The site considered here sets a mixed chemical problem: arginines, lysines and acidic residues lie among aliphatic side chains and loops, and a binder has to accommodate them all on one face. It belongs to the UPF0102 protein BZY87_04015 from Chloroflexota, and the binder is a 77-residue helical minibinder. All structures and binding outcomes described here are computed, and none has been measured.

Target sequence: MPTPRTKLGDWGEEQAVGFLKEKGYEIVATNYRCKYGEVDIVAMDGEELVFAEVRTRRPGNFGTPEESVSKHKLRRLMATCQDYLQNSGQENKQWWVDLISVRLEKGRSKIPKVERIDHLKHVLQQ

Starting binder: MTAKEKNKEAQKQVKKAMKKTKSKKKREQLKRALKRLEKLKENEDYEDDLEDILLMLLYIGPDIPDIGDFFESFFNQ

Computed backbone of the complex, before any changes:
């Protein structure tokens, strides 16, 4: 029986995990969920904790339909990061929110191919 | 608005936000975003690179009056 297709977003997160591992990050958790929301990747950069949000995008489209940005989403992200810190006993650690942009090659192939991955470090801290 | 026009307007709003915020952390975050906007290369990646910086600004801006709504408008039109 064939494996169900992975959503483009799930595939993009797998690419981001590989990218962070190549940069020497330790992946602690993926798709961390709590009652407030979810965070795509929890990682360690040395002794610093990093919450990485992954955005997978096709070239040439501003504001694609998949990209929903709102104040509610950001508040839920921050609450989820705090929940993780509390549950893991790491409230006193230095931590960051990073944005990872996975950019697909141009074209209409059903098989996605990465053109490049951009890592925007430290977009938030608390 | 063209991408270049969005960049110029974003720089203006970031500078305005830097003057308004009382938070050293937020001012430093805005300064890094401003430097990235100023250093954008006008090549085939310009629009995509700009969009990433605008998203960064949206994450920074919710705690600064009026700026979060401004940057959100770039994505929700």
């Amino acid at each position: 029986m064939p494996t169900p297709r992975t959503k483009l977003g799930d595939w993009g997160e797998e690419q981001a995990v590989g990218f962070l591992k190549e940069k020497g990050y330790e992946i602690v958790a993926t798709n961390y969920r709590c009652k407030y929301g979810e965070v795509d990747i929890v990682a360690m950069d040395g002794e610093e904790l990093v919450f990485a949000e992954v955005r997978t995008r096709r070239p040439g489209n501003f504001g694609t339909p998949e990209e929903s940005v709102s104040k509610h989403k950001l508040r839920r992200l921050m609450a989820t990061c705090q929940d993780y810190l509390q549950n893991s006993g790491q409230e006193n650690k230095q931590w960051w929110v990073d944005l990872i942009s996975v950019r697909l090659e141009k074209g209409r192939s059903k098989i996605p191919k990465v053109e490049r991955i951009d890592h925007l470090k430290h977009v938030l801290q608390q | 608005m063209t991408a270049k026009e969005k960049n110029k307007e974003a720089q203006k709003q970031v500078k305005k936000a830097m003057k308004k915020t009382k938070s050293k952390k937020k001012r430093e975050q805005l300064k890094r975003a401003l430097k990235r906007l100023e250093k954008l290369k006008e090549n085939e990646d310009y629009e995509d690179d700009l969009e990433d910086i605008l998203l960064m600004l949206l994450y920074i801006g919710p705690d600064i009056p009026d700026i979060g709504d401004f940057f959100e408008s770039f994505f929700n039109q």

Each round applies its swaps to the incumbent, the best design so far. Swaps always refer to the binder, and target residues are marked as such. The first incumbent is the starting binder, which cannot be placed on the target with confidence.

Round 1 introduces D52R and I60L in helix 3, and the predicted binding outlook is likely negative. Neither design has a reliable pose, so contacts cannot explain the difference. The starting binder stays.

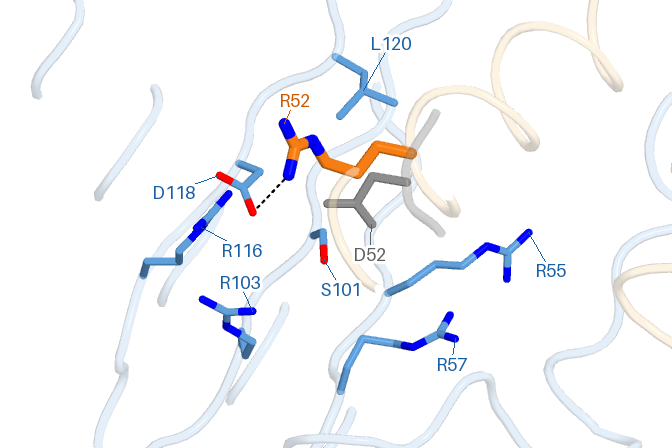
D52R, with the old side chain in gray, the new one in orange, and target residues including R55, S101 and R103 in blue. Only one of the repeated predictions is pictured each time, with dashes for its possible hydrogen bonds; the discussion ignores those that don't recur across predictions.

In round 2, the sequence containing L55I and P62E is predicted to bind more tightly. A defined pose emerges, with I55 of helix 3 against target R55 and L99, and loop residue E62 against target L74. The branched isoleucine may fit better, or losing proline may free the loop. Both swaps are carried forward.

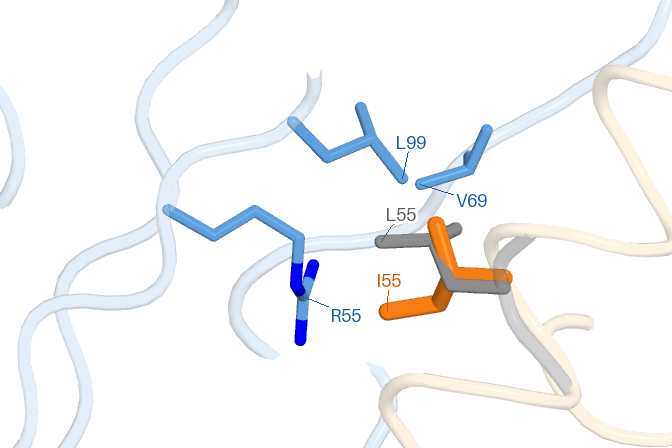
L55I beside target R55, V69 and L99.

In round 3, the computed binding call for D49E is a loss. D49 in helix 3 forms salt bridges with target R103 and R116, whereas glutamate keeps only the latter. Binder D48 and D52 also lose their bonds to target R103, although D45 gains one. Since the charge is unchanged, the extra methylene probably upsets the geometry of this network. D49 stays.

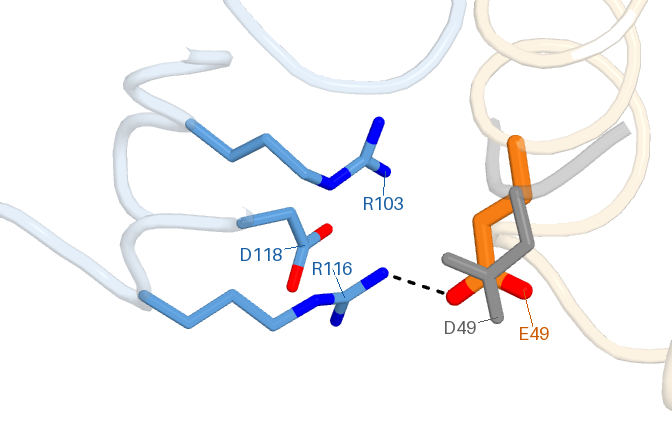
D49E beside target R103, R116 and D118.

Were the binder to take on D45Y and I55R, as in round 4, the expected result would be essentially no change in binding. In helix 3, Y45 trades a salt bridge with target R116 for packing against target P59, R103 and R116 and a hydrogen bond to target E115. The arginine at binder position 55 meets target V69 instead of target R55 and L99, and the pose shifts. The effects may offset each other, and neither swap is kept.

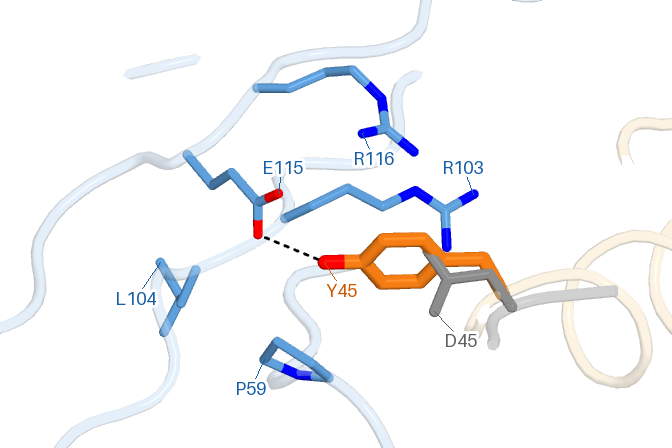
D45Y near target P59, R103, E115 and R116, with the old binder laid onto the new pose.

Round 5 evaluates Q29R, D49A and D69S, which together severely hurt predicted binding. No reliable pose remains. Q29 only grazed the target's C-terminal tail, but D49 paired with target R103 and R116, and D69 in helix 4 with target K71. Removing those carboxylates is the likeliest cause, though no swap is isolated. The incumbent stands.

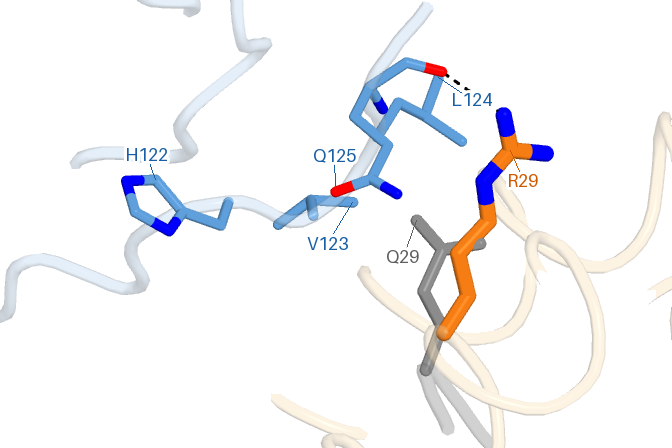
Q29R beside target H122, V123, L124 and Q125.

Round 6 assesses the Q29L and E72H variant, whose modelled binding is on par with the incumbent's. L29 in helix 2 settles against target H122 and Q125. In helix 4, H72 still lies on target S70 and K71, but its hydrogen bond moves from the backbone of target K71 to that of V69. The exchange appears even and is not adopted.

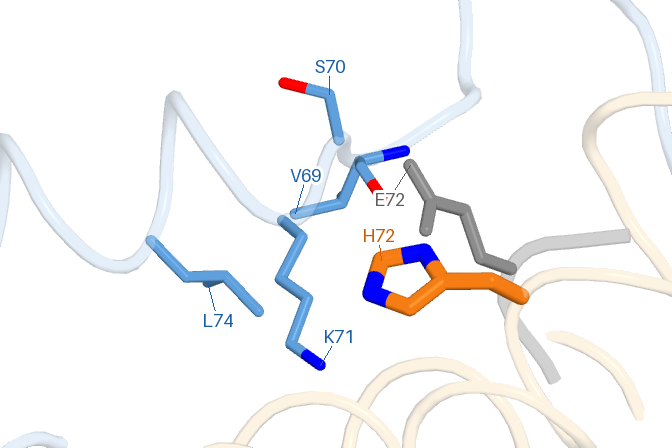
E72H beside target V69, S70, K71 and L74.

For E47R and L58D in round 7, the predicted outlook is strongly negative. These helix 3 positions rested on target F62 and on target V69 and L74, respectively, and the variant can no longer be placed reliably. Forcing a carboxylate against aliphatic side chains is probably costly, and the charge reversal at position 47 may add to that. Both swaps are dropped.

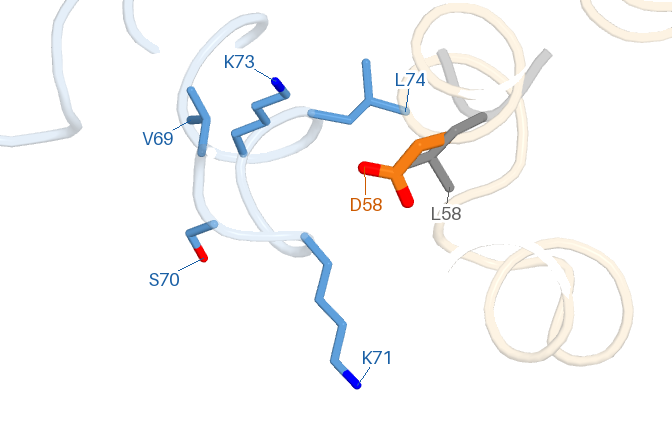
L58D near target V69, S70, K71 and L74.

In round 8, the sequence containing D45Y alone is predicted to bind more tightly. Aspartate paired with target R116 but sat near the like charge of target E115. Tyrosine lies against target P59 and E115, plausibly relieving repulsion while covering more surface. D45Y joins the incumbent, and the result suggests that I55R cancelled its benefit in round 4.

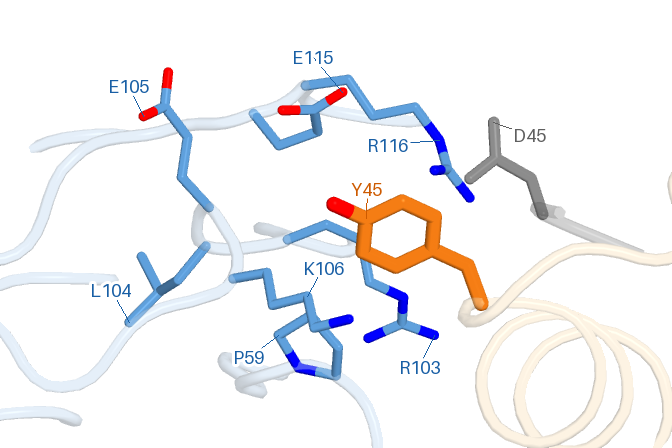
D45Y near target P59, R103, L104, E115 and R116.

In round 9, the computed call for R36N and G68Y is a large loss. The pose is no longer well defined. Asparagine may be too short to reach from helix 2 to the backbone of target H119, where R36 donated a hydrogen bond. Tyrosine may also crowd the spot in helix 4 where G68 skimmed target K71. Neither is kept.

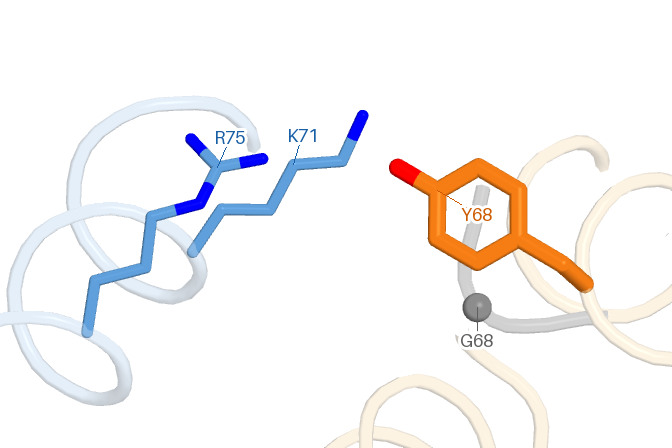
G68Y beside target K71 and R75.

Were the binder to take on L58M and N76S, as in round 10, binding would be expected to stay about the same. Methionine touches target V69 and S70 just as leucine does, and serine in helix 4 gives up only a marginal contact with target V69. The incumbent is unchanged.

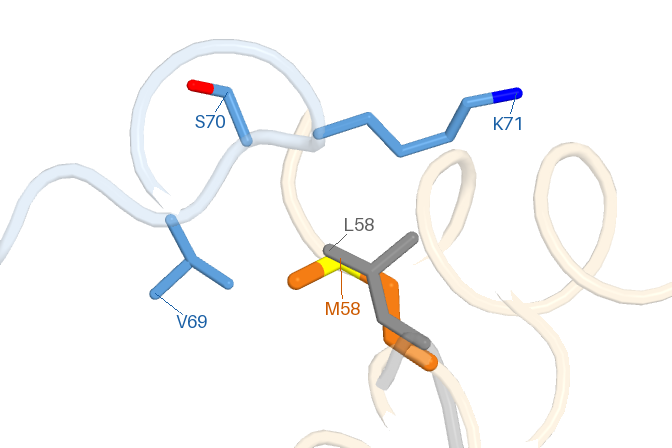
L58M beside target V69, S70 and K71.

Round 11 evaluates T2S and L58F, which help predicted binding. F58 keeps the contacts with target V69 and S70 and extends to target K71 and L74. Position 2 has no lasting contact before or after, so the broader aromatic side chain is the more plausible contributor. Both swaps are carried forward.

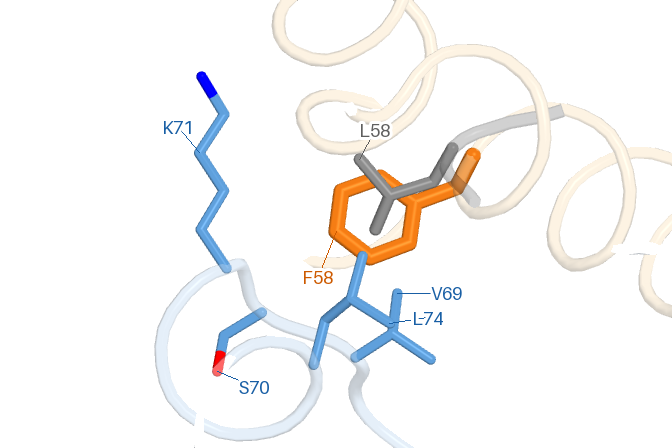
L58F beside target V69, S70, K71 and L74.

Round 12 assesses the I53V and E62R variant, whose modelled binding is stronger than the incumbent's. R62 retains the contact with target L74 and adds target L124, perhaps through its longer reach. V53 in helix 3 brushes target L120, where isoleucine made no stable contact, and binder D52 gains a salt bridge with target R55. Both swaps are adopted, with their shares unresolved.

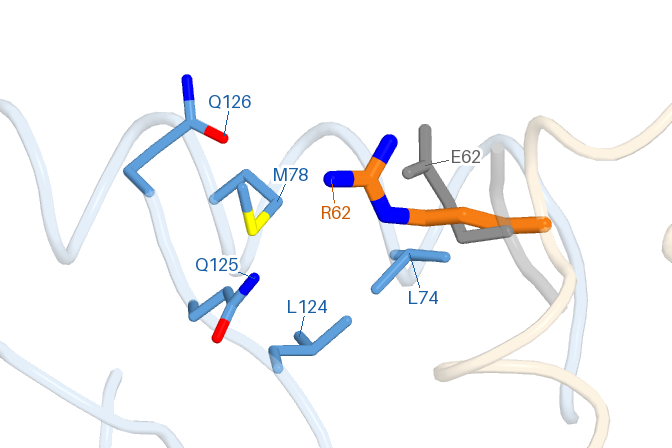
E62R near target L74, M78, L124 and Q125.

For R36L and E72Q in round 13, the predicted outlook is strongly negative. Leucine cannot make arginine's hydrogen bond to the backbone of target H119 and scarcely reaches target L120. Q72 still touches target K71 but loses the bond to its backbone and the contact with target S70. Either loss could matter, and the incumbent stands.

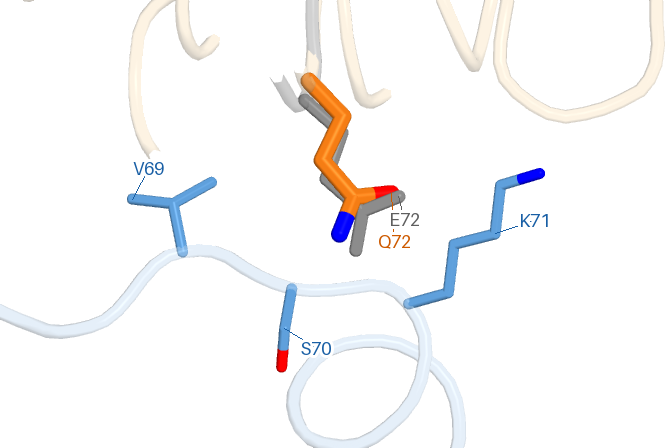
E72Q beside target V69, S70 and K71.

In round 14, the sequence containing E51K and F75E is predicted to bind more loosely. E51 in helix 3 paired with target R55 and R57, whereas lysine pairs with target E67. In helix 4, E75 remains on target V69, but a carboxylate probably suits that nonpolar neighbour less than a phenyl ring does. Both swaps are dropped.

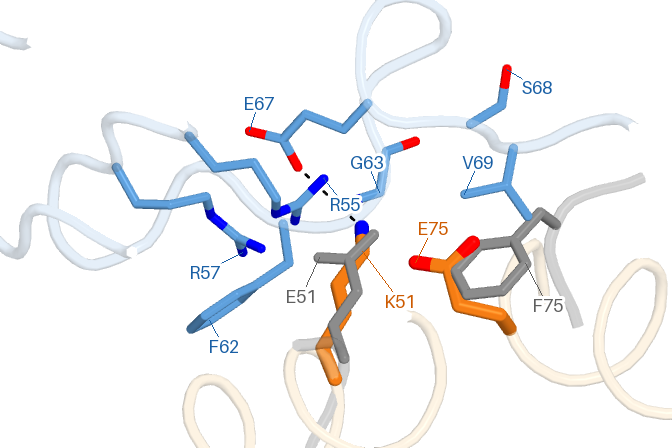
E51K and F75E near target R55, R57, E67 and V69.

In round 15, the computed call for K25R and V53L is a loss. R25 in helix 2 adds a hydrogen bond to target Q125, which lysine only touched. However, L53 loses the light contact with target L120, and binder R36 disengages from target H119 and L120. That disengagement may outweigh the new bond, in keeping with rounds 9 and 13. The incumbent stays.

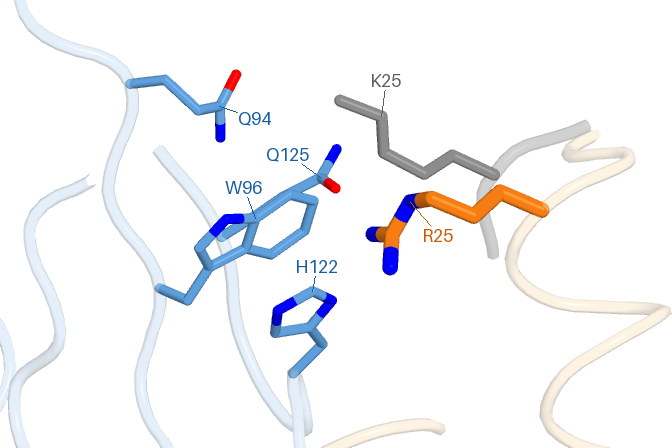
K25R near target Q94, W96, H122 and Q125.

Were the binder to take on S23D, Q29R and F74L, as in round 16, the expected result would be improved binding. Q29 by now bonds to the backbone of target H122, and arginine reaches that of target V123 as well. Binder positions 23 and 74 make no lasting target contact in either form, although binder E44, F75 and N76 gain contacts. R29 offers the most direct explanation, but indirect effects remain possible. All three swaps are kept.

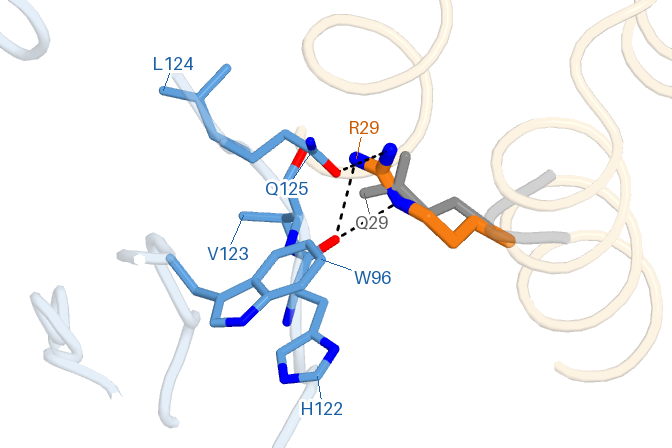
Q29R near target W96, H122, V123 and Q125.

Round 17 evaluates E47K and R62E, which severely hurt predicted binding. E62 still lies against target L74 and L124 but lacks the hydrogen bond that R62 now makes to the backbone of target Q125. Binder E44, Y45 and D48 also lose contacts. Position 47 has no stable contact either way, though lysine could be repelled by the target's arginines. The contacts do not fully explain so large a drop, and neither swap is kept.

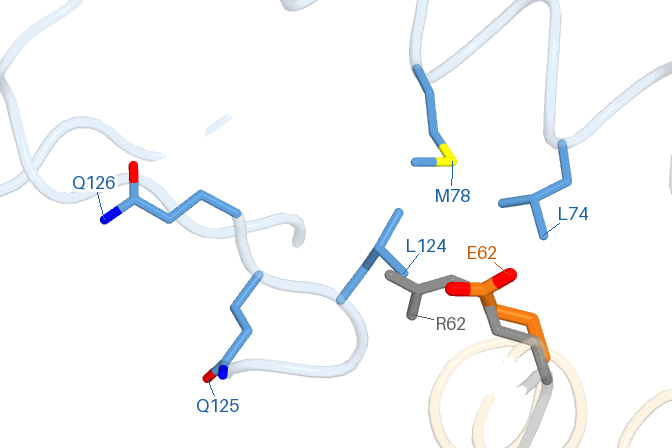
R62E near target L74, M78, L124 and Q125.

The best design is the round 16 incumbent, which is predicted to bind far better than the start. It carries T2S, S23D, Q29R, D45Y, I53V, L55I, L58F, P62R and F74L.

Final binder: MSAKEKNKEAQKQVKKAMKKTKDKKKRERLKRALKRLEKLKENEYYEDDLEDVLIMLFYIGRDIPDIGDFFESLFNQ

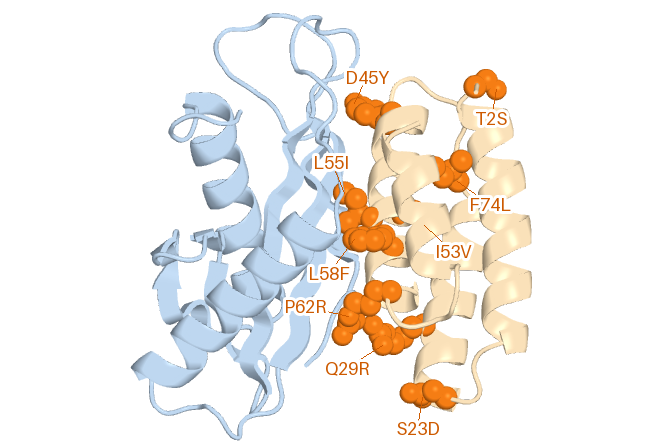
The final complex, with the target in pale blue, the binder in pale orange, and side chains that differ from the start as orange spheres.

The predictions favor a binder whose helix 3 presents an acidic stretch followed by a hydrophobic one. Carboxylates at binder positions 49, 51 and 52 meet target R55, R103 and R116, with aspartate preferred over glutamate at 49. At 45, beside target P59 and E115, tyrosine is preferred over aspartate. Binder I55 and F58 cover the surface around target V69, L74 and L99, while M56 and Y59, which were never varied, extend the packing to the target's tail.

Around this core, the predictions favor arginines at 29, 36 and 62, which donate hydrogen bonds to the target backbone between H119 and Q125. On helix 4, they favor keeping an acid at 69, a hydrogen-bonding side chain at 72 and a nonpolar one at 75, facing target S68 to K71. The changes to avoid, mostly inferred from combined swaps, are positive charge at 47, 51, 52 or 55, a carboxylate at 58 or 75, a bulky residue at 68, and any shortening of R36 or removal of the acids at 49 and 69.